# Editing a nanobody against NusB

The surface this nanobody covered on Deferribacter NusB, a transcription antitermination protein, was mostly helical, with aromatic rings and an isoleucine lying among charged side chains. All structures and binding outcomes here were computed, not measured.

Target: MKLKSIAREKAFKMLYQAEMTNFKPDRLIKQFWELDEEKNEKVKLLANKLFRLVIDKKGYADDIISKYLKEGWTFERLTETVKNTLRLGIAELFNTETPVYAILDEYTTLAKKYEDEKAASFVNGVLEKIRKDFNIERG

Starting binder: QVQLQESGGGLVQPGGSLRLSCAASGTSLSDLFVGWYRQAPGKERELVASISPNGNTFYAESVEGRFTISRDNVKNTLYLQMNSLKPEDTAMYYCRDIPSGSWGQGTQVTVSS

Modelled complex:
């Protein structure tokens, strides 16, 4: 498993824990690694960067997600898996040089792993529409 | 259908400032996801800054700290304040209602000594 894929999955788990606690980011990061078995420091640094990027840009990302939901859907009805894969995908689309195809593939794969094919299809569709509408074409 | 008209471009020396305007009609800017894009010769259009309906903003790394996006809901106008301008900021600048995909005519910004 590649270092970046592992780091993305760790950041995804950190986001779930952030929702379940009121910890400030520094405390949550410290507690997460105390309980996790990861030994690769590059993975930890990458995961921490992704987690902080999402937290720093959460309001903007959540506004985008809310705009791109199908009629009749509300942000609050999305599962934590769908919310957090979309938040990470948006954070990488807007704030990194990661190729678009890699971003969509990684977060679609996480949505499938932690939920199901319907969640994966939904995450892929929403990220692709965001990518297209915001004219993000690297890759 | 929203209609957008850019203005405020021009020729400016490095280190100078410009303020771009984007007048909107047909709907309220407060309901829109709007932003500024730019296109330098031979390059693709890139997002420079955007503002959500709730007022959350995004800035490209190349302009963060130098450019400020804002809107005036009374005048229904989007602004881009551009400070500390560099030659690499030379481009055609467009405002856009991002979900609709519509582009305006653009306003040219040229930064030259």
């Amino acid at each position: 498993m590649k270092l970046k894929s592992i780091a993305r999955e760790k950041a995804f788990k950190m986001l779930y824990q952030a929702e379940m606690t009121n910890f400030k980011p520094d405390r949550l990061i410290k507690q997460f690694w105390e309980l996790d078995e990861e030994k690769n420091e590059k993975v930890k640094l990458l995961a921490n960067k992704l987690f902080r990027l999402v937290i720093d840009k959460k309001g903007y990302a959540d506004d985008i997600i809310s705009k791109y939901l199908k009629e009749g859907w509300t942000f609050e009805r999305l599962t934590e898996t769908v919310k957090n894969t979309l938040r990470l995908g948006i954070a990488e689309l807007f704030n990194t040089e990661t190729p678009v195809y890699a971003i969509l593939d990684e977060y679609t794969t996480l949505a499938k792993k932690y939920e199901d094919e319907k969640a994966a299809s939904f995450v892929n569709g929403v990220l692709e529409k965001i990518r297209k509408d915001f004219n993000i074409e690297r890759g | 259908q929203v209609q957008l008209q850019e203005s405020g471009g021009g020729l400016v020396q490095p280190g100078g400032s410009l303020r771009l305007s984007c007048a909107a009609s047909g709907t309220s800017l407060s309901d829109l996801f709007v932003g500024w894009y730019r296109q330098a010769p031979g390059k693709e259009r890139e997002l420079v800054a955007s503002i959500s309906p709730n007022g959350n903003t995004f800035y490209a790394e190349s302009v963060e700290g130098r450019f400020t996006i804002s809107r005036d809901n009374v005048k229904n106008t989007l602004y881009l304040q551009m400070n500390s301008l560099k030659p690499e900021d030379t481009a055609m600048y467009y405002c856009r209602d991002i979900p609709s995909g519509s582009w305006g005519q653009g306003t040219q910004v040229t930064v030259s000594s």

Numbering is sequential along each chain, with no antibody scheme applied. Initially, the binder's CDR2 loop covered target G59, Y60, D63 and F94, CDR1 reached across to target I64, K67 and F134, and CDR3 met target K67, D133 and F134. Each step edited the running best.

## 1. F33I

Introducing F33I into CDR1 raised predicted affinity, and the edit was kept. Phenylalanine had touched target Y60, D63, I64, K67 and F134, while isoleucine retained only the last three. The smaller side chain may have let its neighbours settle closer, since binder L47, S50 and P53 gained packing against target F134, Y60 and K67, respectively.

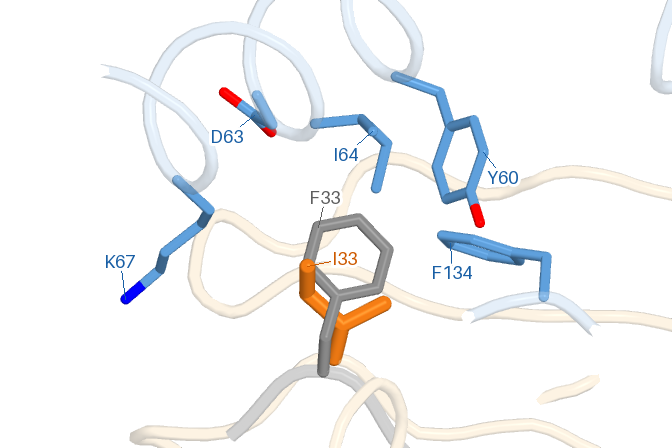
F33I, with the old side chain gray, the new one orange, and target Y60, D63, I64, K67 and F134 blue. Each close-up shows one of several predicted models, with close polar atoms joined by dashes; the description keeps to bonds found in a majority of the models.

## 2. S52I and Y59L

With S52I and Y59L in CDR2, predicted binding went down sharply, and no reliable pose emerged. Binder Y59 had only grazed target K57, but S52 had hydrogen-bonded to target D63. Isoleucine cannot make that bond, a plausible cause.

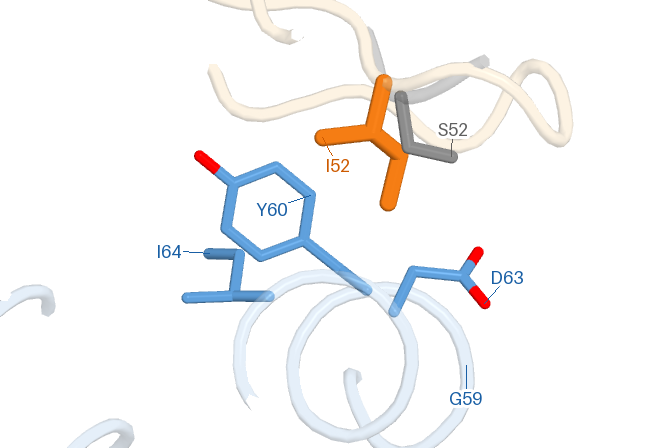
S52I beside target G59, Y60, D63 and I64.

## 3. S52T and I98V

S52T and I98V were worth a look, because together they improved predicted binding. Both were carried forward. Threonine preserved the hydrogen bond to target D63 and added packing against target Y60. In CDR3, valine still met target F134 and also touched D133, while binder P53 lost contact with target K67.

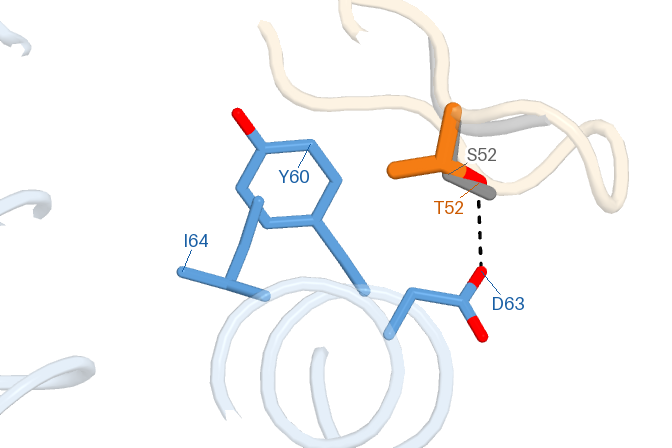
S52T beside target Y60, D63 and I64.

## 4. T52G and N56G

For T52G and N56G, predicted affinity was severely compromised, and the binder could not be placed confidently. Both original CDR2 side chains had hydrogen-bonded to target D63 and rested against target Y60. Glycine removed those side chains and may also have loosened the loop.

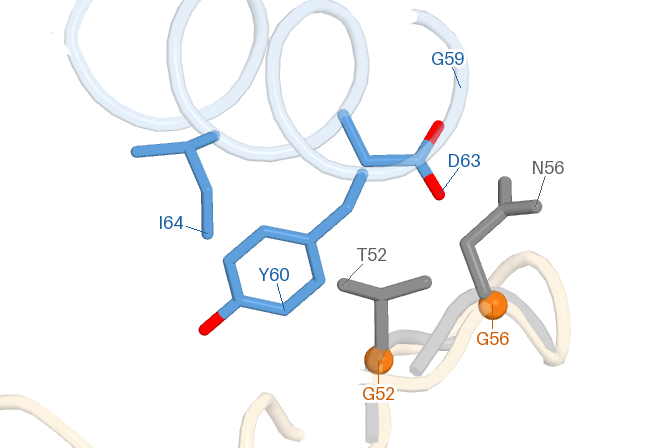
T52G and N56G laid onto the earlier pose, near target Y60 and D63.

## 5. N54R

Introducing N54R into CDR2 left predicted affinity about the same, so the running best stood. Arginine replaced a hydrogen bond to target D63 with a salt bridge, apparently an even trade.

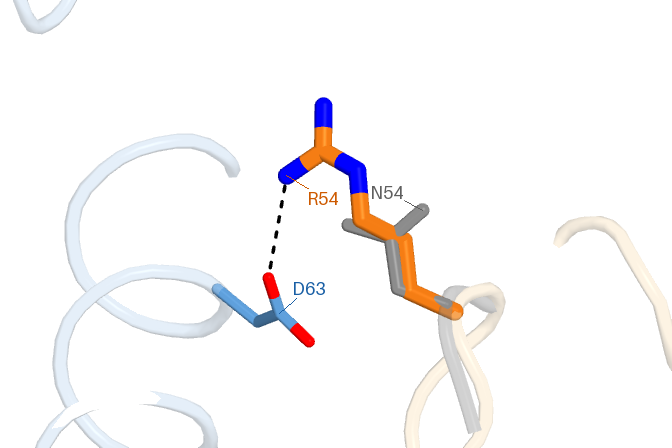
N54R beside target D63.

## 6. I33V, S50Q, T57I and F58W

With I33V, S50Q, T57I and F58W, modelled binding fell steeply, leaving no dependable pose. Binder S50 had hydrogen-bonded to target Y60, which binder F58 leaned on and T57 brushed. Larger residues may have crowded that ring, while valine may have thinned CDR1's packing.

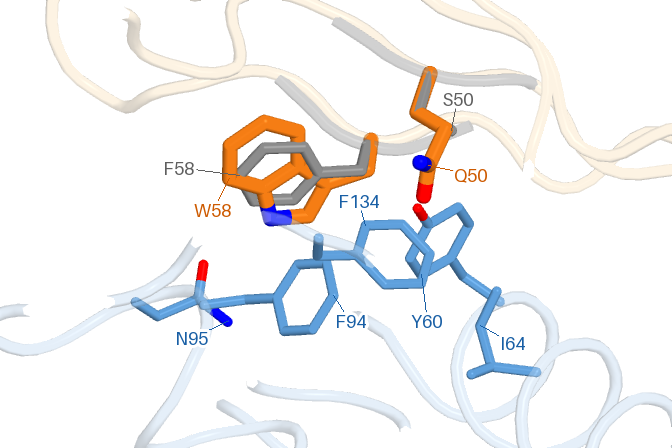
F58W and S50Q laid onto the earlier pose, near target Y60, F94 and F134.

## 7. N56Y and F58H

N56Y and F58H merited attention, because the CDR2 pair improved predicted binding and joined the running best. Tyrosine gave up asparagine's hydrogen bonds to target G59 and D63 but lay across G59, Y60 and D63. Histidine kept phenylalanine's contacts with target Y60 and F94.

Binder N54 gained a backbone hydrogen bond to target D63. That bond and broader packing perhaps outweighed the losses, which included binder S50's packing against target Y60 and binder E64's salt bridge to target K57.

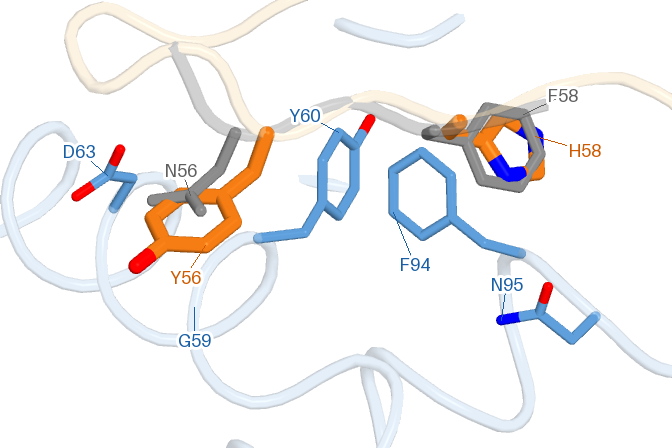
N56Y and F58H beside target G59, Y60, D63 and F94.

## 8. T57V

For T57V, expected affinity was essentially unaltered, and the edit was not kept. Both side chains only brushed target Y60, suggesting that this CDR2 hydroxyl contributed little.

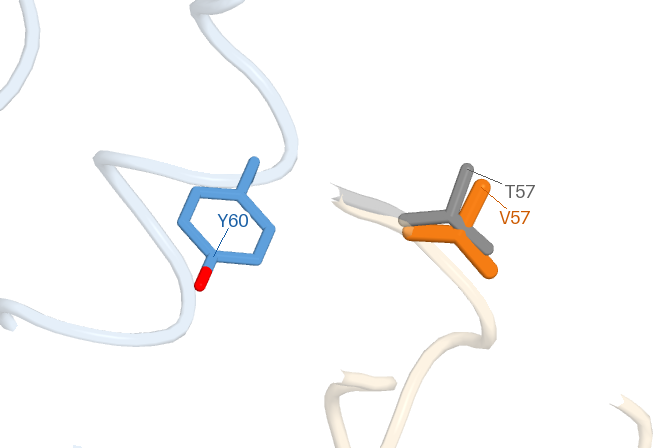
T57V near target Y60.

## 9. D31S and T52D

Introducing D31S and T52D greatly lowered predicted affinity, with no trustworthy pose. In CDR1, D31 had bonded to target K67 through its backbone, which serine could also do. The likelier problem was T52D, which put a negative charge where threonine had bonded to the acidic target D63.

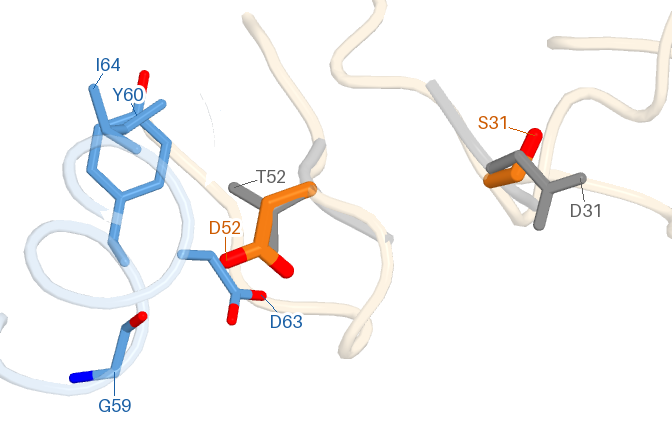
T52D and D31S laid onto the earlier pose, with target Y60, D63 and I64.

## 10. D31N, S50N, Y56M and R96N

With D31N, S50N, Y56M and R96N, computed binding went far down. The pose shifted, and binder positions 31, 50 and 96 lost their hydrogen bonds to target K67, Y60 and D133, respectively. Methionine met target N95 instead of the patch tyrosine had covered. Binder Y37 and N54 also lost hydrogen bonds.

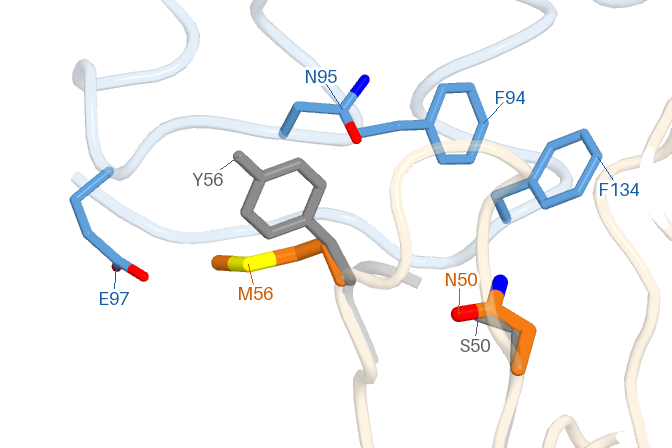
Y56M and S50N near target F94, N95, E97 and F134, with the old binder laid onto the new pose.

## 11. T52I and V98T

T52I and V98T were worth a look, because they badly impaired predicted binding. No convincing pose remained. Isoleucine again removed the hydroxyl that bonded to target D63, and threonine added polarity where valine had met target F134. Either could have hurt.

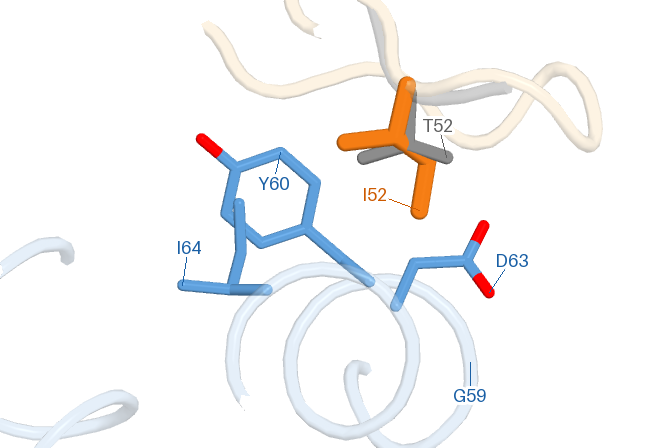
T52I laid onto the earlier pose, near target Y60, D63 and I64.

## 12. Y56F and R96Y

For Y56F and R96Y, modelled affinity was heavily compromised, and the pose was uncertain. Phenylalanine retained the ring that had covered target G59, Y60 and D63. Suspicion therefore fell more on replacing CDR3's R96, which had hydrogen-bonded to the backbone of target D133.

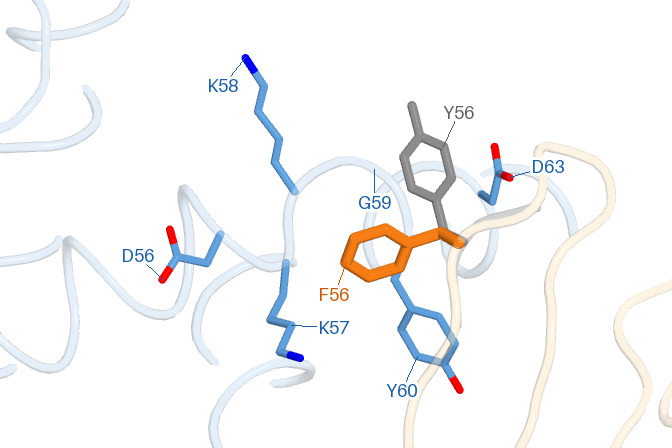
Y56F laid onto the earlier pose, near target G59, Y60 and D63.

## 13. I33L, S50V, Y56L and T57K

Introducing I33L, S50V, Y56L and T57K sharply lowered predicted affinity and left no reliable placement. Target Y60 lost both the serine hydroxyl and the tyrosine ring that had met it. That may explain the drop, though reshaping binder position 33 or adding charge at 57 could have contributed.

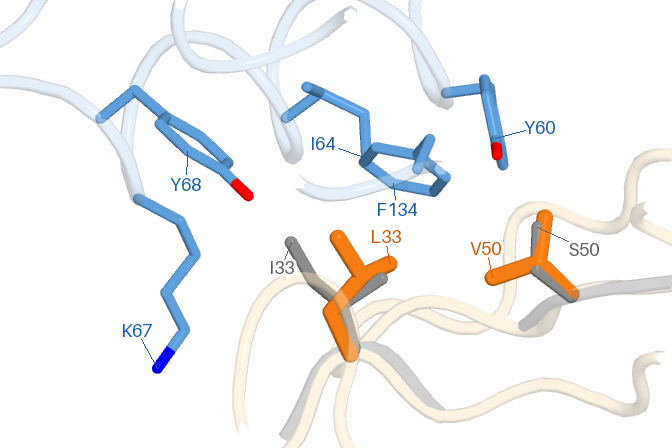
I33L and S50V laid onto the earlier pose, near target Y60, I64, K67 and F134.

## 14. Y56N, H58Y, R96H and V98W

With Y56N, H58Y, R96H and V98W, expected binding dropped steeply. Asparagine bonded to target D63, tyrosine bonded to target F94's backbone, and tryptophan extended valine's reach to target K67 and Y68. However, the pose shifted, histidine lost arginine's hold on target D133, and binder Y37 and N54 lost hydrogen bonds. The new contacts apparently could not compensate.

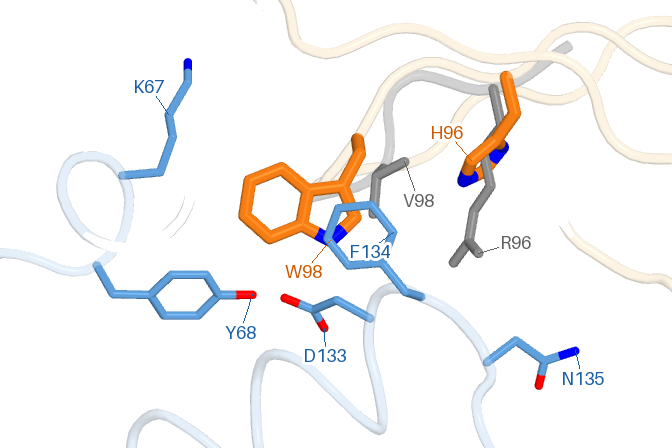
V98W and R96H near target K67, Y68, D133 and F134.

## 15. S28I, L32N, N54R and P99N

S28I, L32N, N54R and P99N deserved a look, because they improved predicted binding, and all were kept. In CDR1, N32 hydrogen-bonded to target K67, where leucine had made no lasting contact. In CDR3, N99 lay against target K67 and bonded to Y68, which proline had only grazed.

These asparagines were plausible contributors, though neither was tested alone. Binder position 28 made no stable contact before or after. N54R, neutral earlier, kept the backbone bond to target D63 but lost the side-chain one.

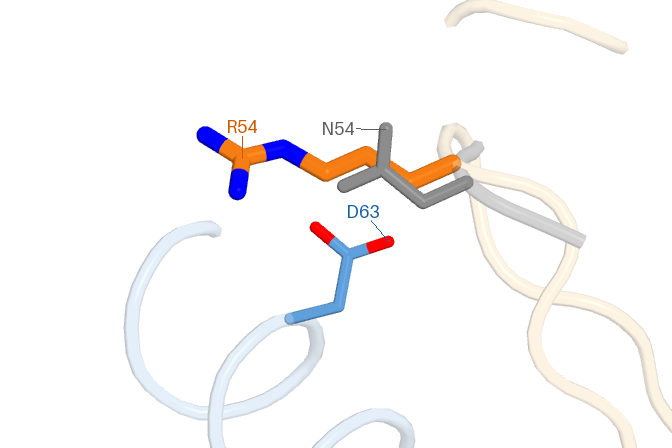
N54R beside target D63.

## 16. G55S

For G55S, predicted affinity was roughly unaltered, so glycine stayed. Either residue at this CDR2 position scarcely reached target D63.

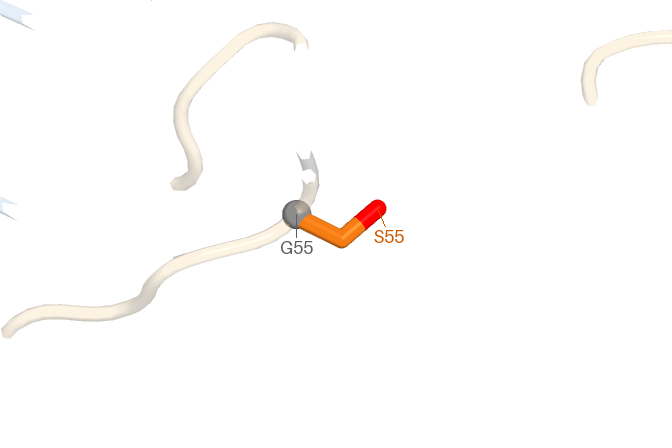
G55S, with no target residue close enough to draw.

## 17. R54H, Y56N, H58Y and V98I

Introducing R54H, Y56N, H58Y and V98I greatly lowered predicted affinity. Histidine and asparagine bonded to target D63, tyrosine bonded to target F94's backbone, and isoleucine matched valine's contacts. Binder position 54 lost its backbone bond to target D63, and binder N32 its bond to target K67. With gains alongside those losses, the contacts did not explain so large a drop.

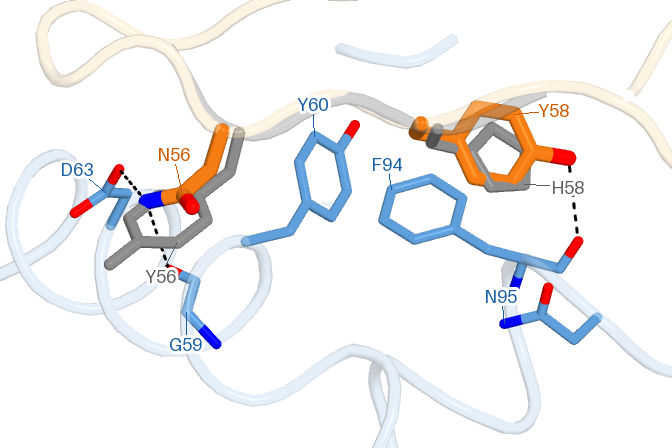
Y56N and H58Y beside target G59, Y60, D63 and F94.

## What NusB wants from a binder

The overall best came from step 15 and was predicted to bind far better than the start, with a confidently modelled interface. It carried S28I, L32N, F33I, S52T, N54R, N56Y, F58H, I98V and P99N.

Final binder: QVQLQESGGGLVQPGGSLRLSCAASGTILSDNIVGWYRQAPGKERELVASITPRGYTHYAESVEGRFTISRDNVKNTLYLQMNSLKPEDTAMYYCRDVNSGSWGQGTQVTVSS

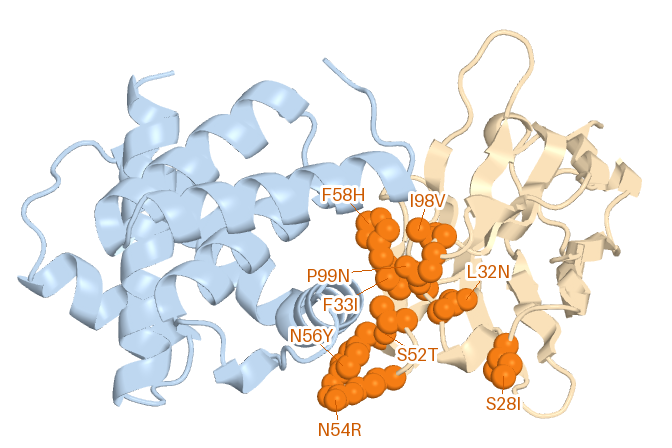
The final complex, with the target pale blue, the binder pale orange and side chains that differ from the start as orange spheres.

The predictions favored compact hydrophobic residues, binder I33 and V98, against target F134, and rings at binder 56 and 58 around target Y60. They also favored small hydroxyl side chains, binder S50 and T52, bonding to target Y60 and D63, and asparagines at binder 32 and 99 for target K67 and Y68. Binder R96 and framework Y37 held the target backbone at D133 and F134, while framework L47 covered target F94.

The predictions argued against removing the hydroxyl at binder 52 or replacing S50 or R96, although such changes always came with other edits. Single edits at peripheral binder positions 55 and 57 offered no predicted gain, and extra contacts did not rescue a design that lost its established hydrogen bonds as its pose shifted.